# Reading a nanobody interface with the UPF0291 protein GX270_02075

The target is the bacterial UPF0291 protein GX270_02075, or possibly one domain of it, and the binder is a nanobody.

Target sequence: MDKSKIDRINELSKKSKTTGLTPAEKQEQQELRSEYIKSFRSNLKSTLDTIVIVDEKGNKSPLKQKSNIAKEKH

Starting design: DVQLVESGGGLVQPGGSLRLSCAASGFTDSIAAMGWFRQAPGKEREFIGAIIWRSGTKYYAVSEKGRFTISRDNSKNTLYLQMNSLRPEDTAVYYCAALDYRYPPSGDNLFHYWGQGTLVTVSS

Predicted starting complex, target first:
């Protein structure tokens, strides 16, 4: 996740505390935060060899297939 | 600007249970995830698990699967670790950690903020 997207996350966070976000800006924030979480999952895998993902229903899957898991969830 | 305070550590007998808490304070609106680590004497820091704050999706290290459960209370900005069937080898300092959307999700430490730790001793 590149610096310009991190900067935009920060800009939207600041705006939400002052003027609030428009519906389009709320959607943009949610998309950027989703991409942020995908980057975090990638960092977990590269740093820790084996991790199990447990979803809201308790289903377990190995992190090694997180790109496939992400596609199935969306 | 996020502070994390662990509590609930102590002395427990083998086979016992313990629930750790981690209260987040300060600028908590940007918390993306929180997690637990531990460090036993003479060992490297070990990842236990993490939870994505909004979705509740959980990640566990395979080695501790089944005995430890991570949960959260969004209304209190509090992370929990339920530890069951404790063994002497679970003796360690347990650390809470937080990931903040305002900073890159990369780096060797995985997380941006860390608590001071709470000691868990499992001994008869």
């Amino acid at each position: 996740m590149d610096k310009s997207k991190i900067d935009r996350i920060n800009e939207l966070s600041k705006k939400s505390k002052t003027t609030g976000l428009t519906p389009a800006e709320k959607q943009e924030q949610q998309e950027l935060r989703s991409e942020y979480i995908k980057s975090f999952r990638s960092n977990l895998k590269s740093t820790l060899d084996t991790i199990v993902i447990v979803d809201e229903k308790g289903n377990k899957s190995p992190l090694k297939q997180k790109s496939n898991i992400a596609k199935e969830k969306h | 600007d996020v502070q994390l305070v662990e509590s609930g550590g102590g002395l427990v007998q083998p086979g016992g249970s313990l629930r750790l808490s981690c209260a987040a304070s300060g600028f908590t609106d940007s918390i993306a995830a929180m997690g637990w680590f531990r460090q036993a004497p003479g060992k490297e820091r070990e990842f236990i698990g993490a939870i994505i704050w909004r979705s509740g999706t959980k990640y566990y290290a395979v080695s501790e699967k089944g005995r430890f459960t991570i949960s959260r209370d969004n209304s209190k900005n509090t992370l929990y670790l339920q530890m069951n069937s404790l063994r002497p080898e679970d003796t360690a300092v347990y650390y809470c950690a937080a990931l903040d959307y305002r900073y890159p999700p990369s780096g060797d430490n995985l997380f941006h903020y860390w608590g001071q730790g709470t000691l868990v001793t499992v001994s008869s």

All structures and effects on binding are a prediction model's presumably reasonable guesses, not measurements. Numbering is sequential along each chain and follows no antibody scheme.

The starting design sits across helices and a strand of the target. In CDR3, Leu99, Tyr101, Pro105, Leu110 and Phe111 cover a helical face that includes target Tyr36, Ile37, Phe40 and Leu44, joined by Ile52 and Tyr59 of CDR2. Binder Lys58 and Tyr60 pair backbone to backbone with target Val54 and Val52. In CDR1, Asp29 forms a salt bridge with target Lys17.

Every substitution is in the binder, and each variant is built on and compared with the running best.

## 1. Lys58 to Trp

Changing Lys58 to Trp is predicted to destabilize the complex. This CDR2 position keeps its backbone hydrogen bond to target Val54, and the indole adds packing against that residue. The contacts do not explain the decline.

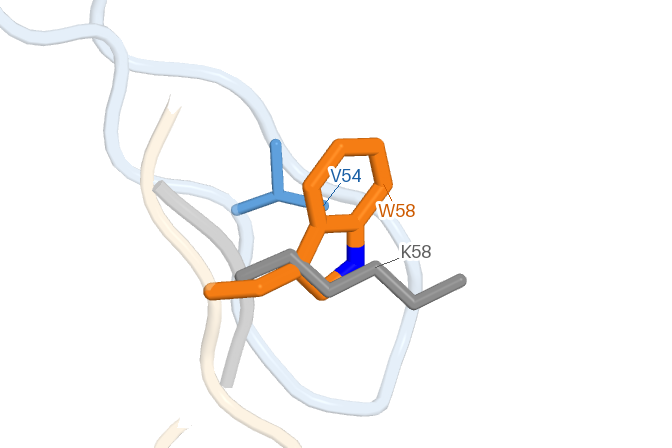
Lys58 to Trp beside target Val54, with the old side chain gray, the new one orange and the target blue. Dashes in these pictures mark polar contacts in a single prediction; the text goes by what most predictions agree on, which may be fewer bonds.

## 2. Ser30 to Trp and Lys58 to Trp

Combining Ser30 to Trp with Lys58 to Trp scores far below the starting design. Ser30 in CDR1 has no steady partner, whereas Trp30 rests against target Lys17; Trp58 behaves as before. The drop exceeds that for Trp58 alone, suggesting that bulk at position 30 adds its own cost.

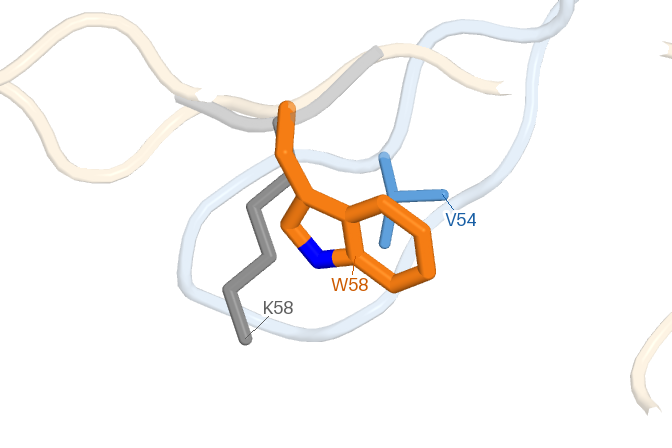
Lys58 to Trp in the double variant, with target Val54.

## 3. Ser30 to Asn

Ser30 to Asn is predicted to stabilize the complex, and this variant becomes the running best. The amide hydrogen-bonds to target Ser13, while neighboring binder Asp29 gains a salt bridge with target Arg33. Asparagine plausibly reaches a polar partner that the shorter serine cannot hold.

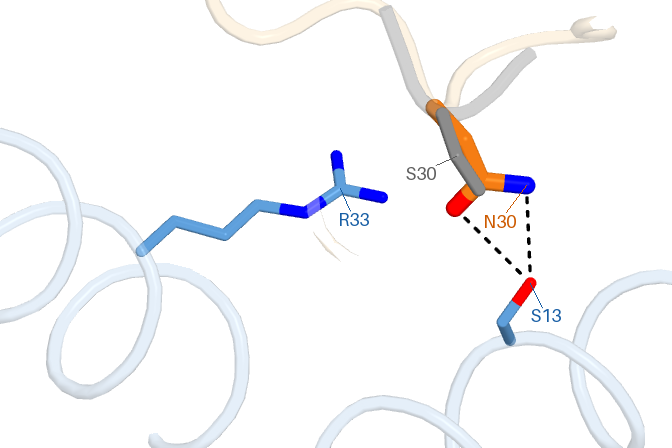
Ser30 to Asn with target Ser13 and Arg33.

## 4. Tyr103 to Lys and Pro105 to Ser

With Tyr103 to Lys and Pro105 to Ser, the design is superior by the score, and both CDR3 substitutions are carried forward. The hydrogen bonds involving backbone persist, from position 103 to target Tyr36 and from 105 to target Asn43. Serine gives up proline's packing against target Met1, Tyr36, Ser39 and Phe40, so the contacts offer no clear reason for the gain. Neither substitution can be credited alone.

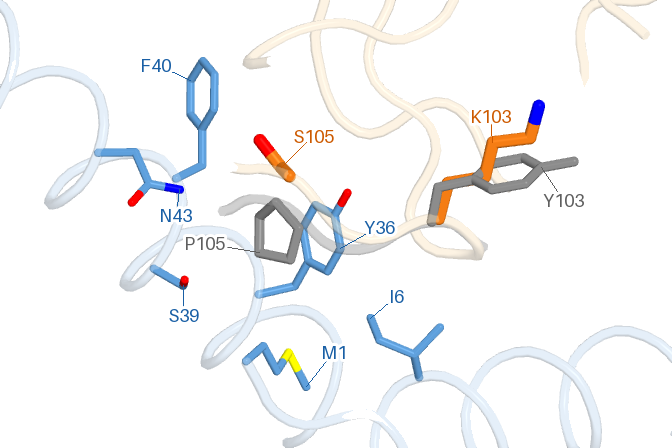
Tyr103 to Lys and Pro105 to Ser among target Met1, Ile6, Tyr36, Ser39, Phe40 and Asn43.

## 5. Lys58 to Thr and Gly107 to Pro

Lys58 to Thr together with Gly107 to Pro scores about level with the running best, and neither is kept. Thr58 retains the backbone pairing with target Val54 and adds a hydrogen bond to that backbone. In CDR3, Pro107 packs against target Asn43, which glycine only grazes. The added contacts bring no net predicted benefit.

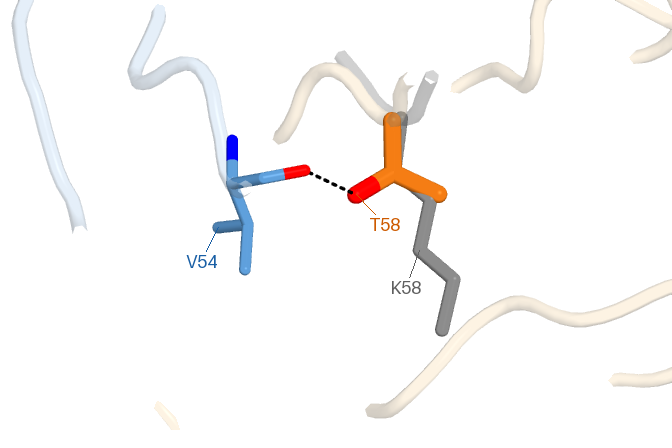
Lys58 to Thr next to target Val54.

## 6. Asn30 to Asp and Lys103 to Ser

The variant carrying Asn30 to Asp and Lys103 to Ser is inferior by the score. Asn30 hydrogen-bonds to target Ser13 and Arg33, while Asp30 instead forms a salt bridge with Arg33. Ser103 keeps the bond to target Tyr36.

The binder also shifts, losing its Asp29 salt bridge, its Lys58 backbone pairing and the contact of its Tyr59 with target Ile51. Adjacent aspartates may compete for one arginine, although the effects of the two substitutions are not separated.

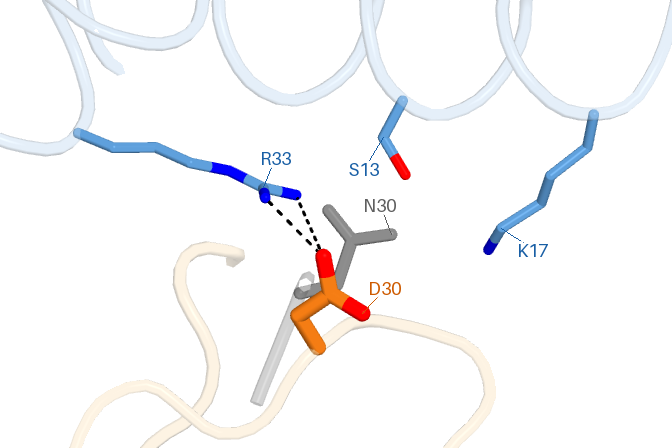
Asn30 to Asp with target Ser13, Lys17 and Arg33.

## 7. Ala32 to Leu and Tyr101 to Val

Ala32 to Leu plus Tyr101 to Val is predicted to destabilize the complex greatly. In CDR1, Leu32 packs against target Tyr36 and Ile37, which alanine scarcely reaches. Val101 keeps tyrosine's contacts with target Arg33 and Tyr36 but trades Ile37 for Ile9. Losing the ring or crowding the helix with leucine could each be responsible.

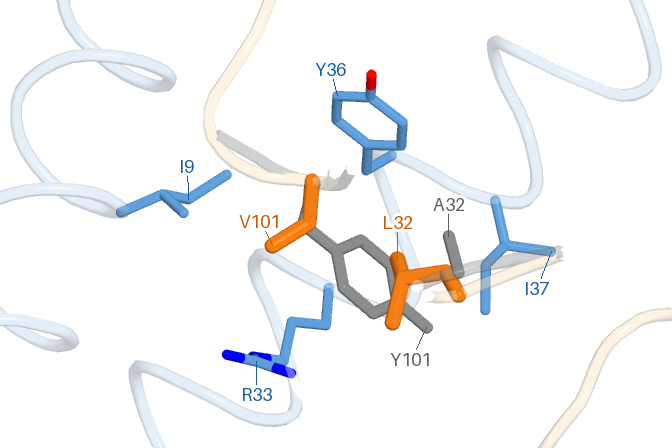
Ala32 to Leu and Tyr101 to Val with target Ile9, Arg33, Tyr36 and Ile37, the old binder overlaid on the new pose.

## 8. Thr57 to Ile and Leu110 to Ile

Pairing Thr57 to Ile with Leu110 to Ile scores below the running best. Position 57 in CDR2 only brushes target Ile53 and Val54 with either side chain. Ile110 keeps leucine's contacts with target Asn43 and Leu44 and adds Phe40 and Thr47. Wider contact does not ensure a better prediction, and the cause remains unclear.

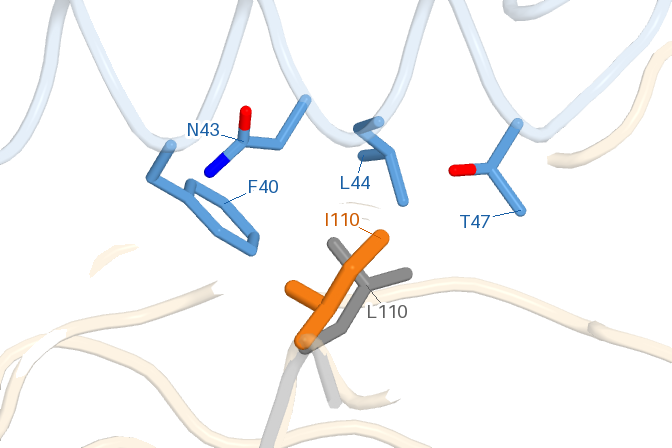
Leu110 to Ile with target Phe40, Asn43, Leu44 and Thr47.

## 9. Tyr101 to Ile

On its own, Tyr101 to Ile is far inferior by the score. Like valine, isoleucine touches target Ile9, Arg33 and Tyr36 but not Ile37. The pose moves, separating binder Asn30 from its bond with target Arg33, binder Lys58 from target Val54, and binder Tyr59 from target Ile51. A branched aliphatic group seems a poor substitute for the long, flat ring.

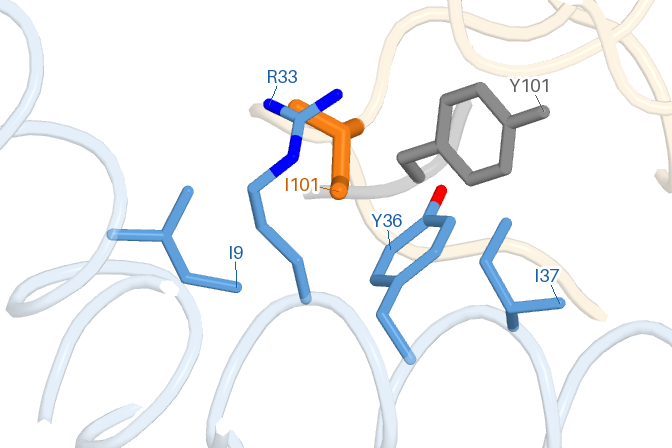
Tyr101 to Ile with target Ile9, Arg33, Tyr36 and Ile37.

## 10. Gly107 to Pro

Gly107 to Pro alone leaves the score essentially unchanged and is not adopted. Where glycine skims target Asn43 and Thr47, proline packs against the first and gains a backbone hydrogen bond with the second. Read alongside variant 5, this suggests that both Pro107 and Thr58 are tolerated.

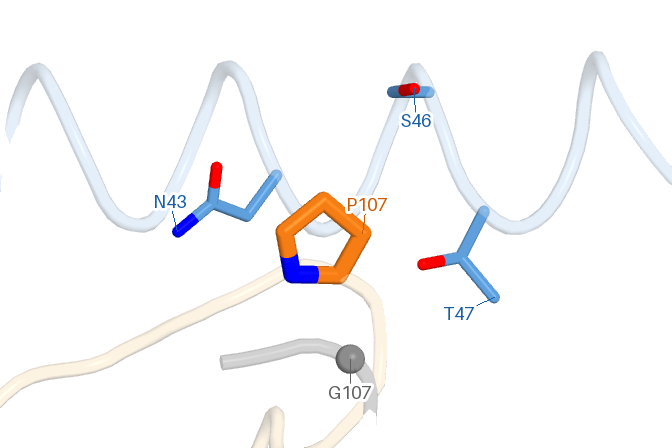
Gly107 to Pro near target Asn43, Ser46 and Thr47.

## 11. Tyr101 to Asp

Tyr101 to Asp scores far below the running best. The variant cannot be placed reliably on the target, so its contacts are unknown. Aspartate presumably cannot replace the ring's packing across target Arg33, Tyr36 and Ile37, even with a positive charge nearby.

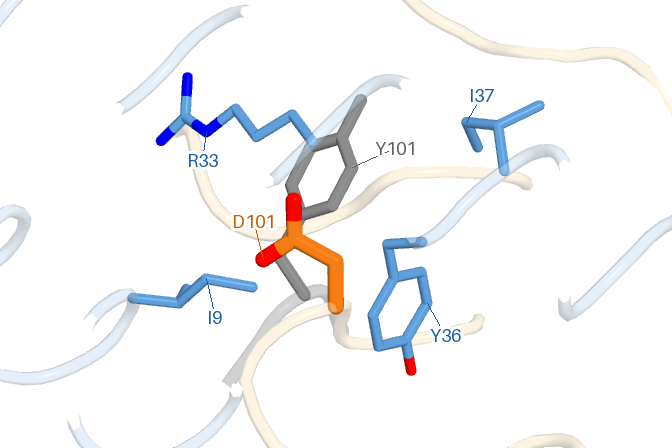
Tyr101 to Asp superimposed on the earlier design's pose, with target Ile9, Arg33, Tyr36 and Ile37.

## 12. Tyr59 to Pro

Changing Tyr59 to Pro is predicted to destabilize the complex severely. Tyrosine spans target Arg41 and Leu44 on the helix and Ile51 and Ile53 on the strand; proline holds no lasting contact. The pose shifts, and the backbone pairings of binder Lys58 and Tyr60 disappear along with the Asp29 salt bridge. Proline probably distorts the binder's strand as well as removing the aromatic surface.

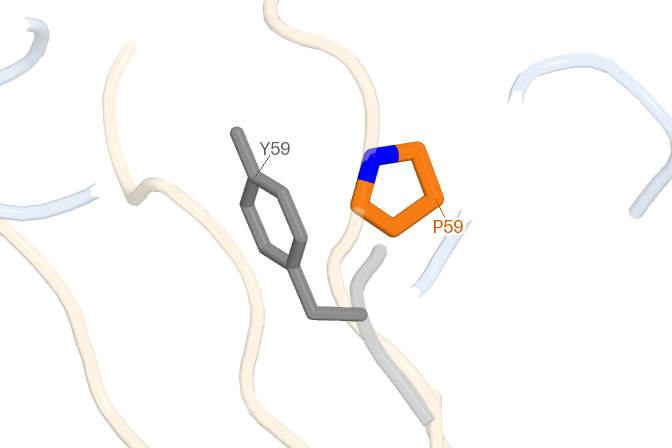
Tyr59 to Pro, the old binder overlaid on the new pose, with no target residue near enough to draw.

## 13. Leu99 to Gly

By the score, Leu99 to Gly is far inferior. Leucine lies against target Tyr36 and Phe40, and glycine has no side chain to offer them. Binder Leu110 picks up contact with target Phe40 without rescuing the design. Lost hydrophobic packing, perhaps with a floppier CDR3, is the likely cost.

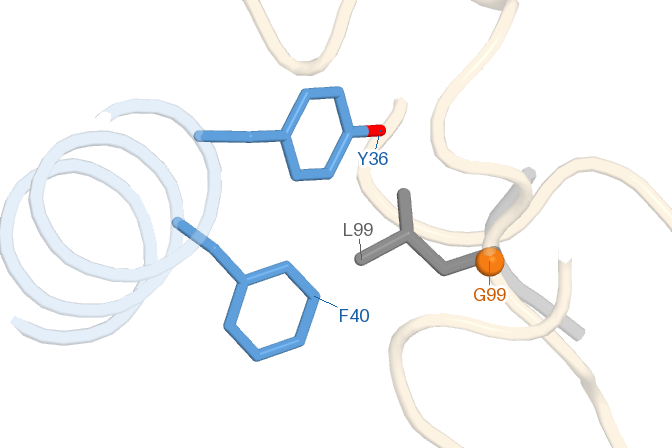
Leu99 to Gly with target Tyr36 and Phe40.

## 14. Arg102 to His

The Arg102 to His variant scores far below the running best. In CDR3, arginine packs against target Asn10 and makes a backbone hydrogen bond with it, but lies near the like charge of target Lys17. Histidine keeps the Asn10 contacts and adds packing and a hydrogen bond with target Ser13. These local changes do not explain so large a fall, though binder Asp29 losing its salt bridge may contribute.

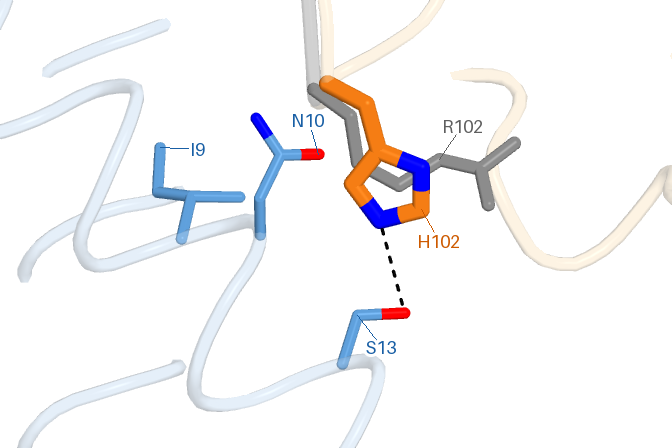
Arg102 to His with target Ile9, Asn10 and Ser13, the old binder overlaid on the new pose.

## 15. Pro104 to Leu

Pro104 to Leu is predicted to destabilize the complex strongly. Proline makes only glancing contact with target Ile6 and Tyr36, yet no dependable pose emerges with leucine. The proline ring may hold CDR3 in shape, or leucine may be too large for the site.

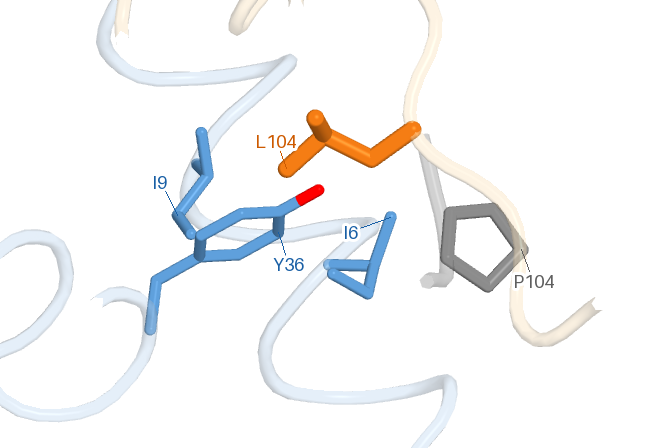
Pro104 to Leu superimposed on the earlier design's pose, with target Ile6, Ile9 and Tyr36.

## 16. Thr57 to Tyr and His112 to Trp

Together, Thr57 to Tyr and His112 to Trp are inferior by the score. Tyr57, like threonine, hardly meets target Ile53 and Val54, and Trp112 in CDR3 loses histidine's faint contact with target Tyr36. Binder Arg102 gains packing against target Ser13, but neither new ring finds a firm partner. Which substitution causes the decline is unresolved.

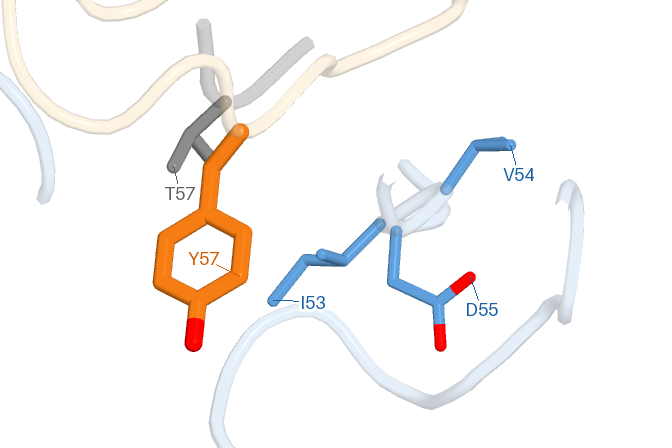
Thr57 to Tyr near target Ile53, Val54 and Asp55.

## 17. Ile52 to Asp

With Ile52 to Asp, the design scores far below the running best. Isoleucine packs against target Ile37 and Phe40, whereas aspartate merely skirts them and Arg41. Binder Asp29 also loses its salt bridge. A carboxylate is costly to strip of water and probably suits this hydrophobic patch poorly.

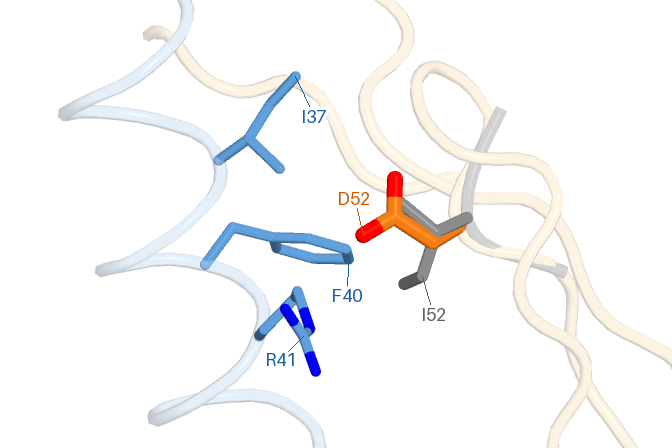
Ile52 to Asp with target Ile37, Phe40 and Arg41, the old binder overlaid on the new pose.

## The overall best and what the target favors

The overall best is variant 4, carrying Ser30 to Asn, Tyr103 to Lys and Pro105 to Ser. It scores far above the starting design, and its interface is predicted with moderate confidence.

Final design: DVQLVESGGGLVQPGGSLRLSCAASGFTDNIAAMGWFRQAPGKEREFIGAIIWRSGTKYYAVSEKGRFTISRDNSKNTLYLQMNSLRPEDTAVYYCAALDYRKPSSGDNLFHYWGQGTLVTVSS

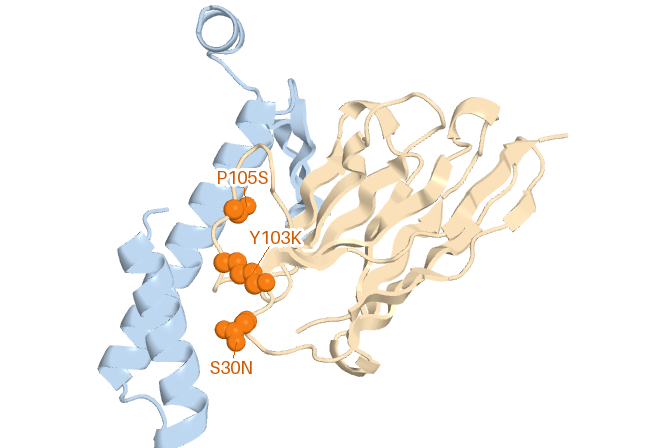
The final complex, with the target pale blue, the binder pale orange and side chains that differ from the start as orange spheres.

The predictions favor hydrophobic cover for the target helix around Tyr36, Ile37 and Phe40: aliphatic side chains at binder positions 52 and 99, and tyrosine at 101. They also favor binder Tyr59 spanning helix and strand, with backbone pairing on either side. At the polar edge, they prefer a neutral amide at binder position 30, reaching target Ser13 and Arg33 beside the salt bridge from binder Asp29. In CDR3, they support keeping Arg102 and Pro104 and taking Lys103 and Ser105 as a pair, while position 107 accepts glycine or proline.

The predictions disfavor aspartate at binder positions 52 and 101, branched aliphatic residues at 101, proline at 59, glycine at 99, and tryptophan at 58 and probably at 30. Extra contacts alone are a poor guide to predicted binding at this site.